Substitutions in a nanobody against a DUF3301 domain-containing protein

An arginine on a helix of the target, a DUF3301 domain-containing protein from Pseudomonadota, offered a binder both a positive charge to pair with and a long side chain to lie against. The site also included small nonpolar helix residues, a strand with backbone available for hydrogen bonding, and an acidic loop. The binder was a nanobody (VHH) of 123 residues.

Target sequence: MWDSWEVFALAAIAALAWWWYDSMRARERALAVAGAACQRDGLQFLDETVECVRTRFVRDEEGRLVLRRSYRFEFSDDGHNRRAGSVVMLGATVESLYLEPFLVQ

Starting nanobody: QVQLQESGGGLVQAGGSLRLSCTTSGRTSSILTMSWFRQAPGEEREFVGAIYVLDGIPDYADSVKGRFTISRDNAKNTFYLQMNSLKTEDTAVYYCAARLISYSPSGPPSYYWGQGTQVTVSS

Predicted starting complex, target first:
């Protein structure tokens, strides 16, 4: 027979593991998308990292409750500047990609 | 400005297969996501699946997972929906849709829509 506090502790561990897994999955894809966009346009993906700056619960296109995460990254079009980019993830799905205007090569 | 044209719809028996095509033109280099939606009479438009152009990873609605496959041919600017094991419930008008890369930090992303192609699955 499980003590009530032991059941709560187990549920909390499972929730934290799920949160960590979901966060890593979303970040991994946001990183890949940012890198691919930079590579496609001949941009330098600065620091090769993304930073999650906002997370909200929303409903996806199928009505499922998911986390909408906004990631920020930086790129350079000339090797000397820093321009802003962002990727918005809806769960594991890419919702949008923003690139600060740069000169087309 | 992206133009989308669906083709390949028609009548097919249950259990059969059909491949829809979506030909893109205009500023296709800015396309972020290519999606398929469907709408049965008297119902709201339903997400079917999508492919993310930059990494090529597809995503599918649970109702079609394992039966439908999304692919693309970059040389032809064409996006495909392969529908297998069709059911009468799959009868709908199928729409191709695209989202573009944003150069404005505000405003929600909007879809560019095709005109739709009818798919009818008979028993």
């Amino acid at each position: 027979m499980w003590d009530s506090w032991e059941v709560f502790a187990l549920a909390a561990i499972a929730a934290l593991a799920w949160w960590w897994y979901d966060s890593m999955r979303a970040r991994e894809r946001a990183l890949a998308v940012a890198g691919a966009a930079c590579q496609r346009d001949g941009l330098q993906f600065l620091d090769e990292t993304v930073e999650c700056v906002r997370t909200r619960f929303v409903r996806d296109e199928e009505g499922r409750l998911v986390l909408r995460r906004s990631y920020r990254f930086e790129f350079s079009d000339d090797g000397h500047n820093r321009r802003a980019g962002s990727v918005v993830m809806l769960g594991a799905t890419v919702e949008s990609l923003y690139l600060e205007p740069f000169l087309v090569q | 400005q992206v133009q989308l044209q669906e083709s390949g719809g028609g009548l097919v028996q249950a259990g059969g297969s059909l491949r829809l095509s979506c030909t893109t033109s205009g500023r296709t280099s800015s396309i972020l996501t290519m999606s398929w939606f469907r709408q049965a009479p008297g119902e709201e438009r339903e997400f079917v699946g999508a492919i993310y152009v930059l990494d090529g990873i597809p995503d599918y609605a649970d109702s079609v997972k394992g039966r439908f496959t999304i692919s693309r041919d970059n040389a032809k600017n064409t996006f495909y929906l392969q529908m297998n094991s069709l059911k009468t419930e799959d009868t709908a008008v199928y729409y191709c849709a695209a989202r573009l890369i944003s150069y404005s930090p505000s405003g929600p992303p909007s879809y560019y829509w095709g005109q739709g192609t009818q798919v009818t699955v008979s028993s």

Everything said here about structures and binding outcomes came from computation, not measurement. In the starting model, the nanobody's CDR2 loop met that arginine, Arg29, while CDR3 ran along the target strand at Leu97 to Leu99 and the framework faced the target's Glu61 and Glu62. Each mutant was made from, and compared with, the best design so far, called the incumbent.

The first mutant combined S102L and P108E in CDR3. Ser102 had formed backbone hydrogen bonds with the target's Leu97 and Leu99 and rested against Tyr98, while Pro108 had no stable contact. Predicted binding by this mutant far surpassed that of the starting design, and it became the incumbent. Leu102 kept the same partners, Glu108 stayed clear of the target, and the binder's Leu54 gained a contact with target Ala36. Leucine may have covered the tyrosine ring better than serine, but neither substitution was tested alone.

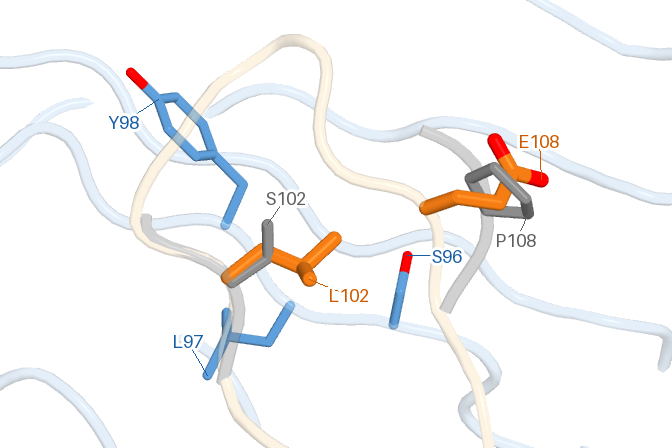
S102L and P108E with target Ser96, Leu97 and Tyr98, showing old side chains in gray, new ones in orange and target residues in blue. Dashes in these pictures mark polar contacts in a single prediction; the description keeps to bonds found in a majority of the models.

Next came I31M and L54N. Ile31 had grazed the target's Arg40, and Leu54 had lain against Ala36, Ala37 and Arg40 on the helix. After these substitutions, the binder was predicted to hold the target more loosely than the incumbent did. Met31 made no lasting contact and Asn54 only brushed the helix, although binder Leu32 gained packing with target Val94, and binder Asp59 a hydrogen bond to target Thr93. A polar amide was probably a poor match for the alanines.

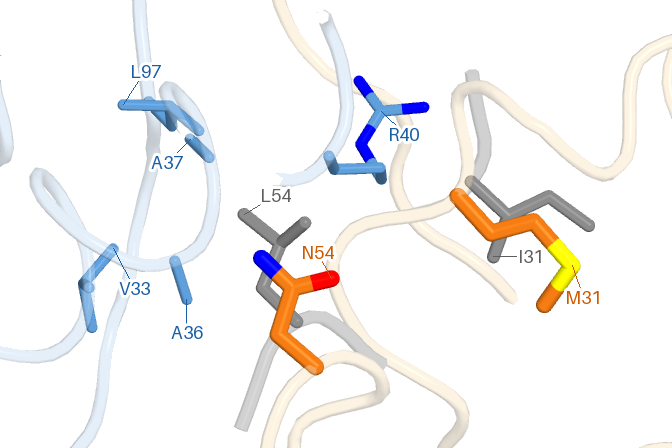
I31M and L54N with target Val33, Ala36, Ala37, Arg40 and Leu97.

R99K and Y103P replaced an arginine that lightly touched the target's Glu95 and a tyrosine that leaned on its Leu99. The pair was predicted to be strongly detrimental to binding relative to the incumbent. No reliable bound arrangement emerged. Proline restricts the backbone and may have distorted the neighbouring strand pairing.

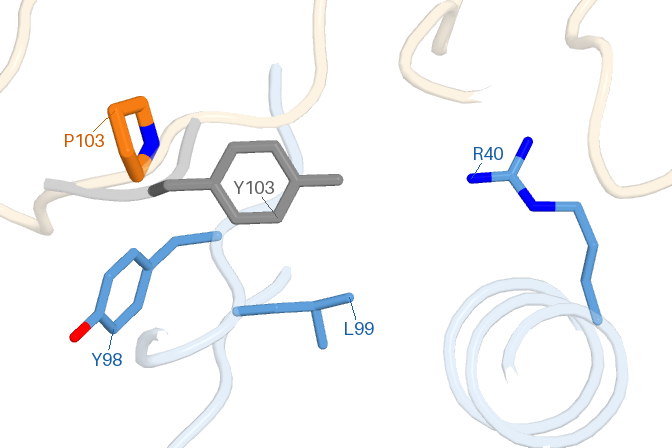
Y103P with target Arg40, Tyr98 and Leu99.

R99K was then paired with Y103A, again changing the residues beside target Glu95 and Leu99. Computed binding by this mutant trailed far behind that of the incumbent. Lys99 hydrogen-bonded to the Glu95 backbone, but Ala103 only skimmed the target's Tyr98, Leu99 and Pro101. Loss of the tyrosine ring could explain both results at position 103, though the shared R99K could also have been responsible.

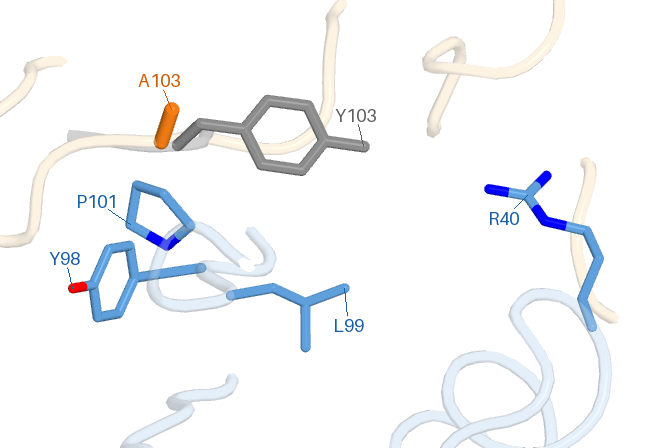
Y103A with target Arg40, Tyr98, Leu99 and Pro101.

I31D and Y52F altered Ile31, at the fringe of target Arg40, and Tyr52, which sat against target Arg29, Thr93 and Val94. Afterwards the binder was expected to grip far more loosely than the incumbent, and it could not be placed with confidence. Either the new charge in CDR1 or the missing hydroxyl might have been the cause.

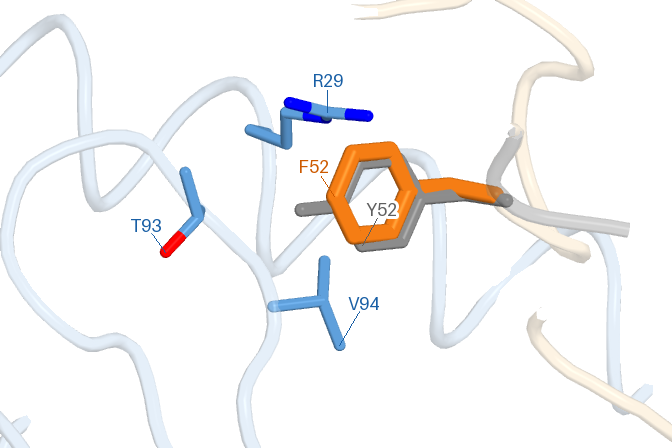
Y52F laid onto the earlier design's pose, with target Arg29, Thr93 and Val94.

L54V and L102K changed two leucines, the first against the target's Ala36, Ala37 and Arg40, the second paired with its strand and touching Tyr98. Together they were predicted to be very harmful to binding compared with the incumbent. The model gave no dependable complex. Valine may have been too short to reach the helix, and charged lysine less suited than leucine to the surface of Tyr98.

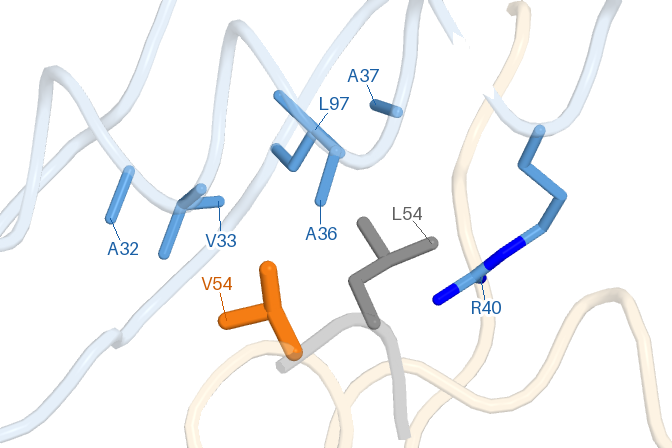
L54V with target Val33, Ala36, Ala37 and Arg40.

V53L in CDR2 and G107E in CDR3 replaced residues with no persistent target contact. Modelled binding by this mutant surpassed that of the incumbent, and both substitutions were carried forward. Neither new side chain engaged the target, although framework Phe47 gained a contact with target Glu62. An effect on loop shape was possible, but the contacts offered no clear explanation.

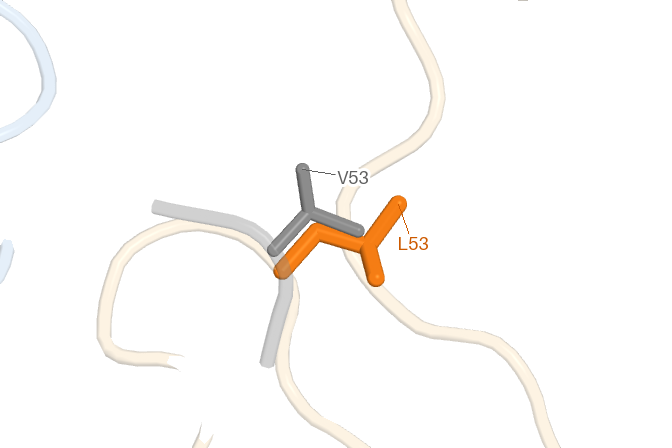
V53L, with no target residue close enough to be drawn.

S110G removed the side chain of a CDR3 serine that had no regular partner on the target. After this substitution, the binder was predicted to hold on more loosely than the incumbent did. Gly110 had no partner either, so the cost may have come from a more flexible loop.

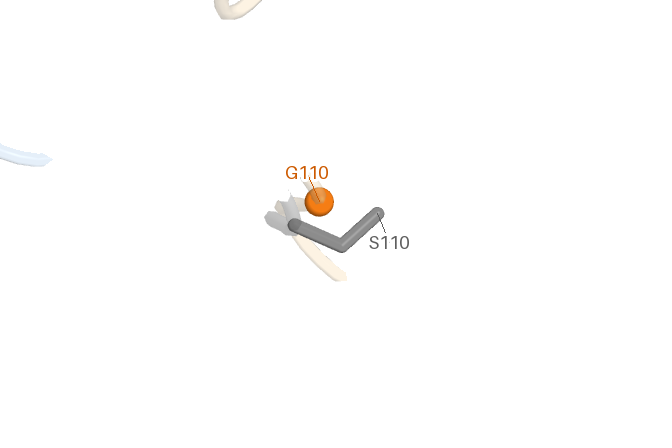
S110G, with no target residue near enough to show.

M34L exchanged a CDR1 methionine that made no stable contact with the target. It was predicted to be neutral for binding, and the incumbent stayed. Leu34 also remained out of contact, and one nonpolar side chain presumably stood in for the other.

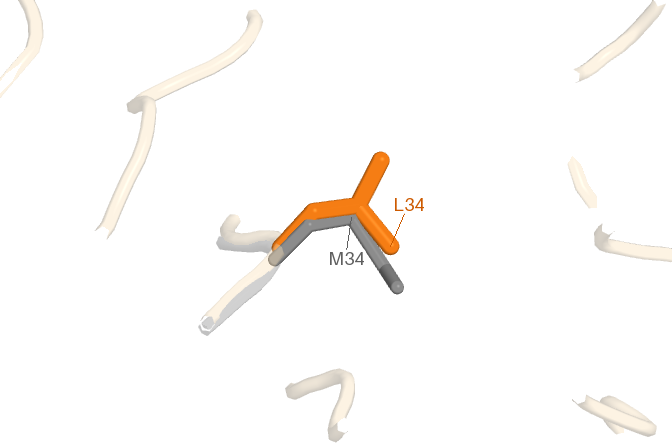
M34L, with no target residue within drawing range.

T33D and I101V changed a threonine that grazed target Val94 and an isoleucine nestled against target Leu97 and Leu99. Predicted binding by this mutant fell far short of the incumbent's, and its position on the target was uncertain. Valine may have underfilled the space by the leucines, or aspartate may have brought a charge too near a nonpolar surface.

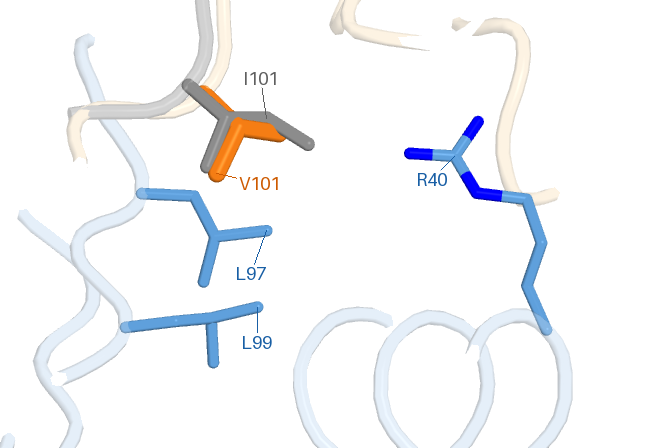
I101V with target Arg40, Leu97 and Leu99.

P109Y and Y111H followed in CDR3. Pro109 had rested on the target's Ser96, and Tyr111 had both touched and hydrogen-bonded to its Glu61. With these substitutions, the binder was computed to hold the target far more loosely than the incumbent did. No trustworthy complex resulted. A bulky tyrosine may have disrupted a turn shaped by proline, and the shorter histidine may have missed the glutamate.

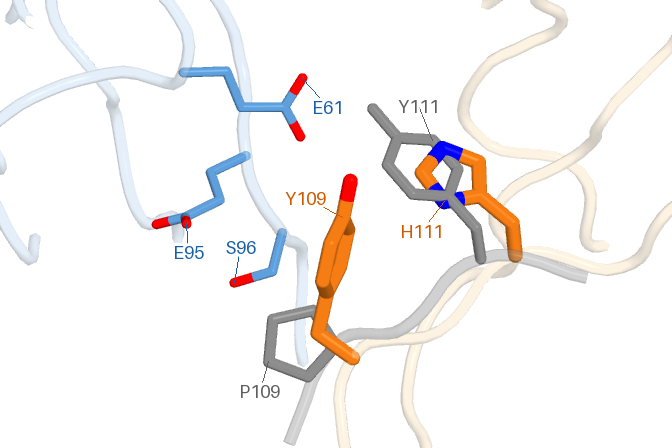
P109Y and Y111H with target Glu61, Glu95 and Ser96.

L32I and I57W replaced Leu32, which lay on target Ser96 and Leu97, and Ile57, which lay on target Arg29. Relative to the incumbent, the pair was expected to be severely detrimental to binding. The bound arrangement was unresolved. Branching nearer the backbone at position 32, or a large ring at 57, might have spoiled a close fit.

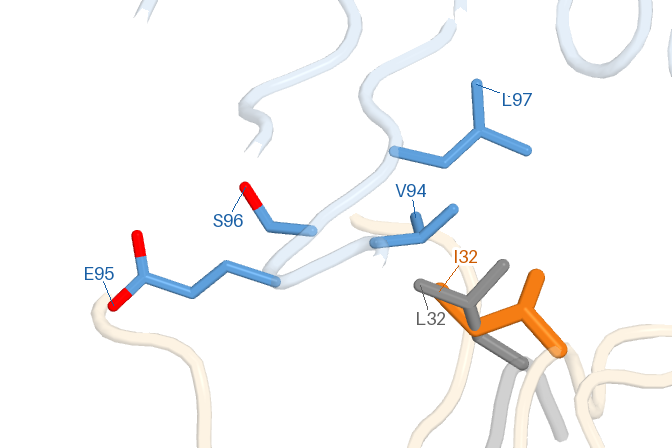
L32I with target Val94, Glu95, Ser96 and Leu97.

P58I changed a CDR2 proline with no lasting target contact. Predicted binding by this mutant exceeded that of the incumbent, which it replaced. Ile58 did not engage the target either, and the contact between binder Phe47 and target Glu62 disappeared. The contacts did not explain the gain, though releasing proline's backbone constraint may have let CDR2 settle better.

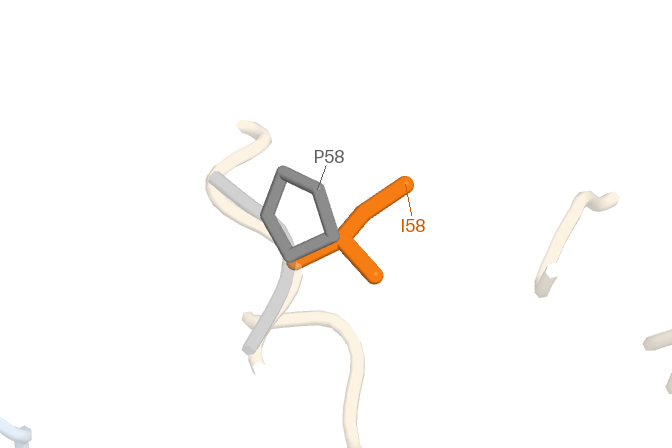
P58I, with no target residue close enough to appear.

Y52F returned alongside D55A. Tyr52 had pressed against target Arg29 and Val94, and Asp55 had formed a salt bridge with Arg29. After these substitutions, the binder's modelled hold was looser than the incumbent's. Phe52 touched target Thr93 and Val94, and Ala55 touched target Ala32, so the loss plausibly came from both residues leaving Arg29. That a complex persisted with Phe52 cast suspicion on I31D in the earlier pairing, although the backgrounds differed.

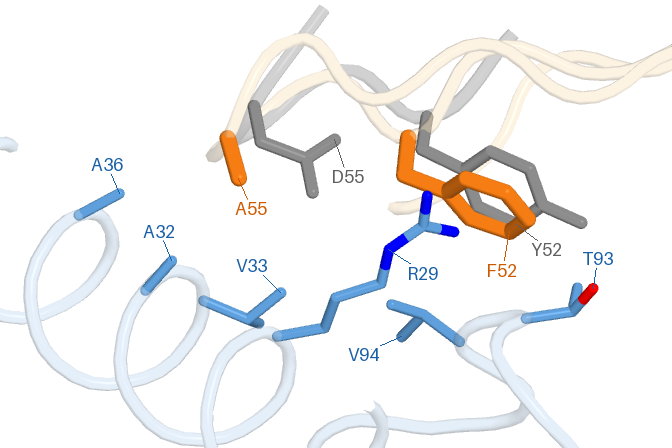
Y52F and D55A with target Arg29, Ala32, Thr93 and Val94.

D55I and I101W replaced the aspartate bridged to target Arg29 and the isoleucine beside target Leu97 and Leu99. The combination was predicted to be highly detrimental relative to the incumbent, and no convincing placement was found. Isoleucine could not form the salt bridge, and tryptophan may have been too large to sit by the strand.

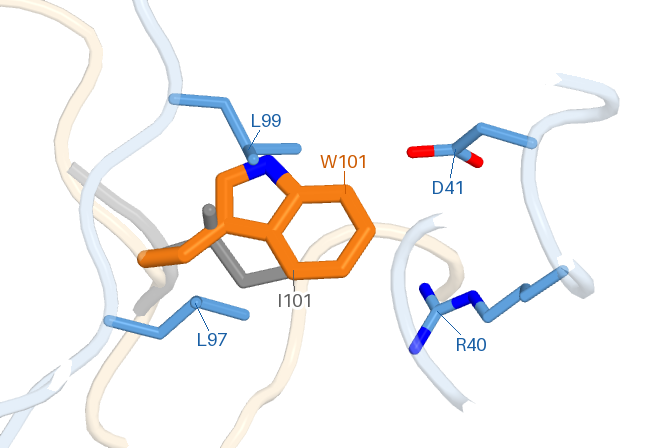
I101W with target Arg40, Asp41, Leu97 and Leu99.

I101W was also combined with L32E. Both original residues had touched target Leu97, with Leu32 also reaching Ser96 and Ile101 reaching Leu99. Computed binding by this mutant lagged far behind that of the incumbent, again without a reliable complex. Tryptophan was the common suspect, but a glutamate beside Leu97 could also have been costly, since burying a charge strips away its water.

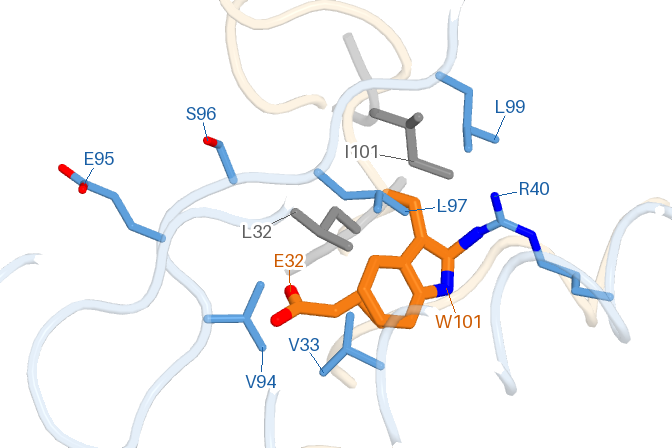
L32E and I101W with target Val94, Ser96, Leu97 and Leu99.

Y111R replaced the tyrosine that hydrogen-bonded to target Glu61. After this substitution, the binder was predicted to hold on about as tightly as the incumbent, which was retained. Arg111 formed a salt bridge with Glu61, apparently trading one polar interaction for another of similar worth.

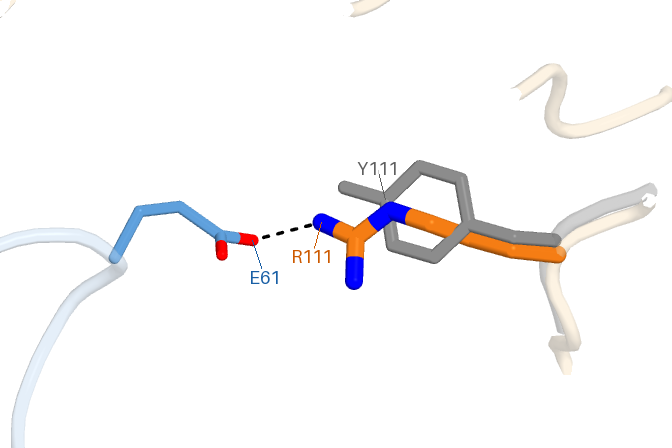
Y111R with target Glu61.

The best design overall was the P58I mutant, which also carried V53L, S102L, G107E and P108E. Its predicted binding was far better than that of the starting nanobody, and its interface was modelled with moderate confidence.

Final nanobody: QVQLQESGGGLVQAGGSLRLSCTTSGRTSSILTMSWFRQAPGEEREFVGAIYLLDGIIDYADSVKGRFTISRDNAKNTFYLQMNSLKTEDTAVYYCAARLILYSPSEEPSYYWGQGTQVTVSS

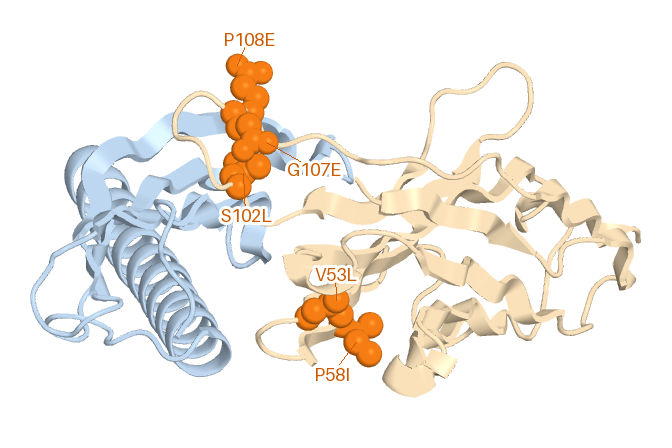
The whole final complex, with the target pale blue, the binder pale orange and the side chains that differ from the start as orange spheres.

The predictions favored a binder whose CDR3 backbone paired with the target strand at Leu97 and Leu99, surrounded by nonpolar and aromatic side chains. The binder's Leu32, Ile101, Leu102, Tyr103, Pro105 and Pro109 together covered the target from Ser96 to Leu99. At the helix, they favored leucine at binder position 54 against Ala36 and Ala37, with Tyr52, acidic Asp55 and Ile57 gathered around target Arg29. Target Glu61 accepted either tyrosine or arginine at binder position 111. Positions outside direct contact mattered too, as isoleucine was preferred to proline at 58 and serine to glycine at 110.

The predictions disfavored mutants that put charged or polar groups at binder positions 31, 32, 54 or 102, added a charge at 33, resized Ile101, added bulk at 57 or 109, or gave up the ring at 103 or the salt bridge at 55. Because these warnings came from paired substitutions, each remained an inference about the individual position.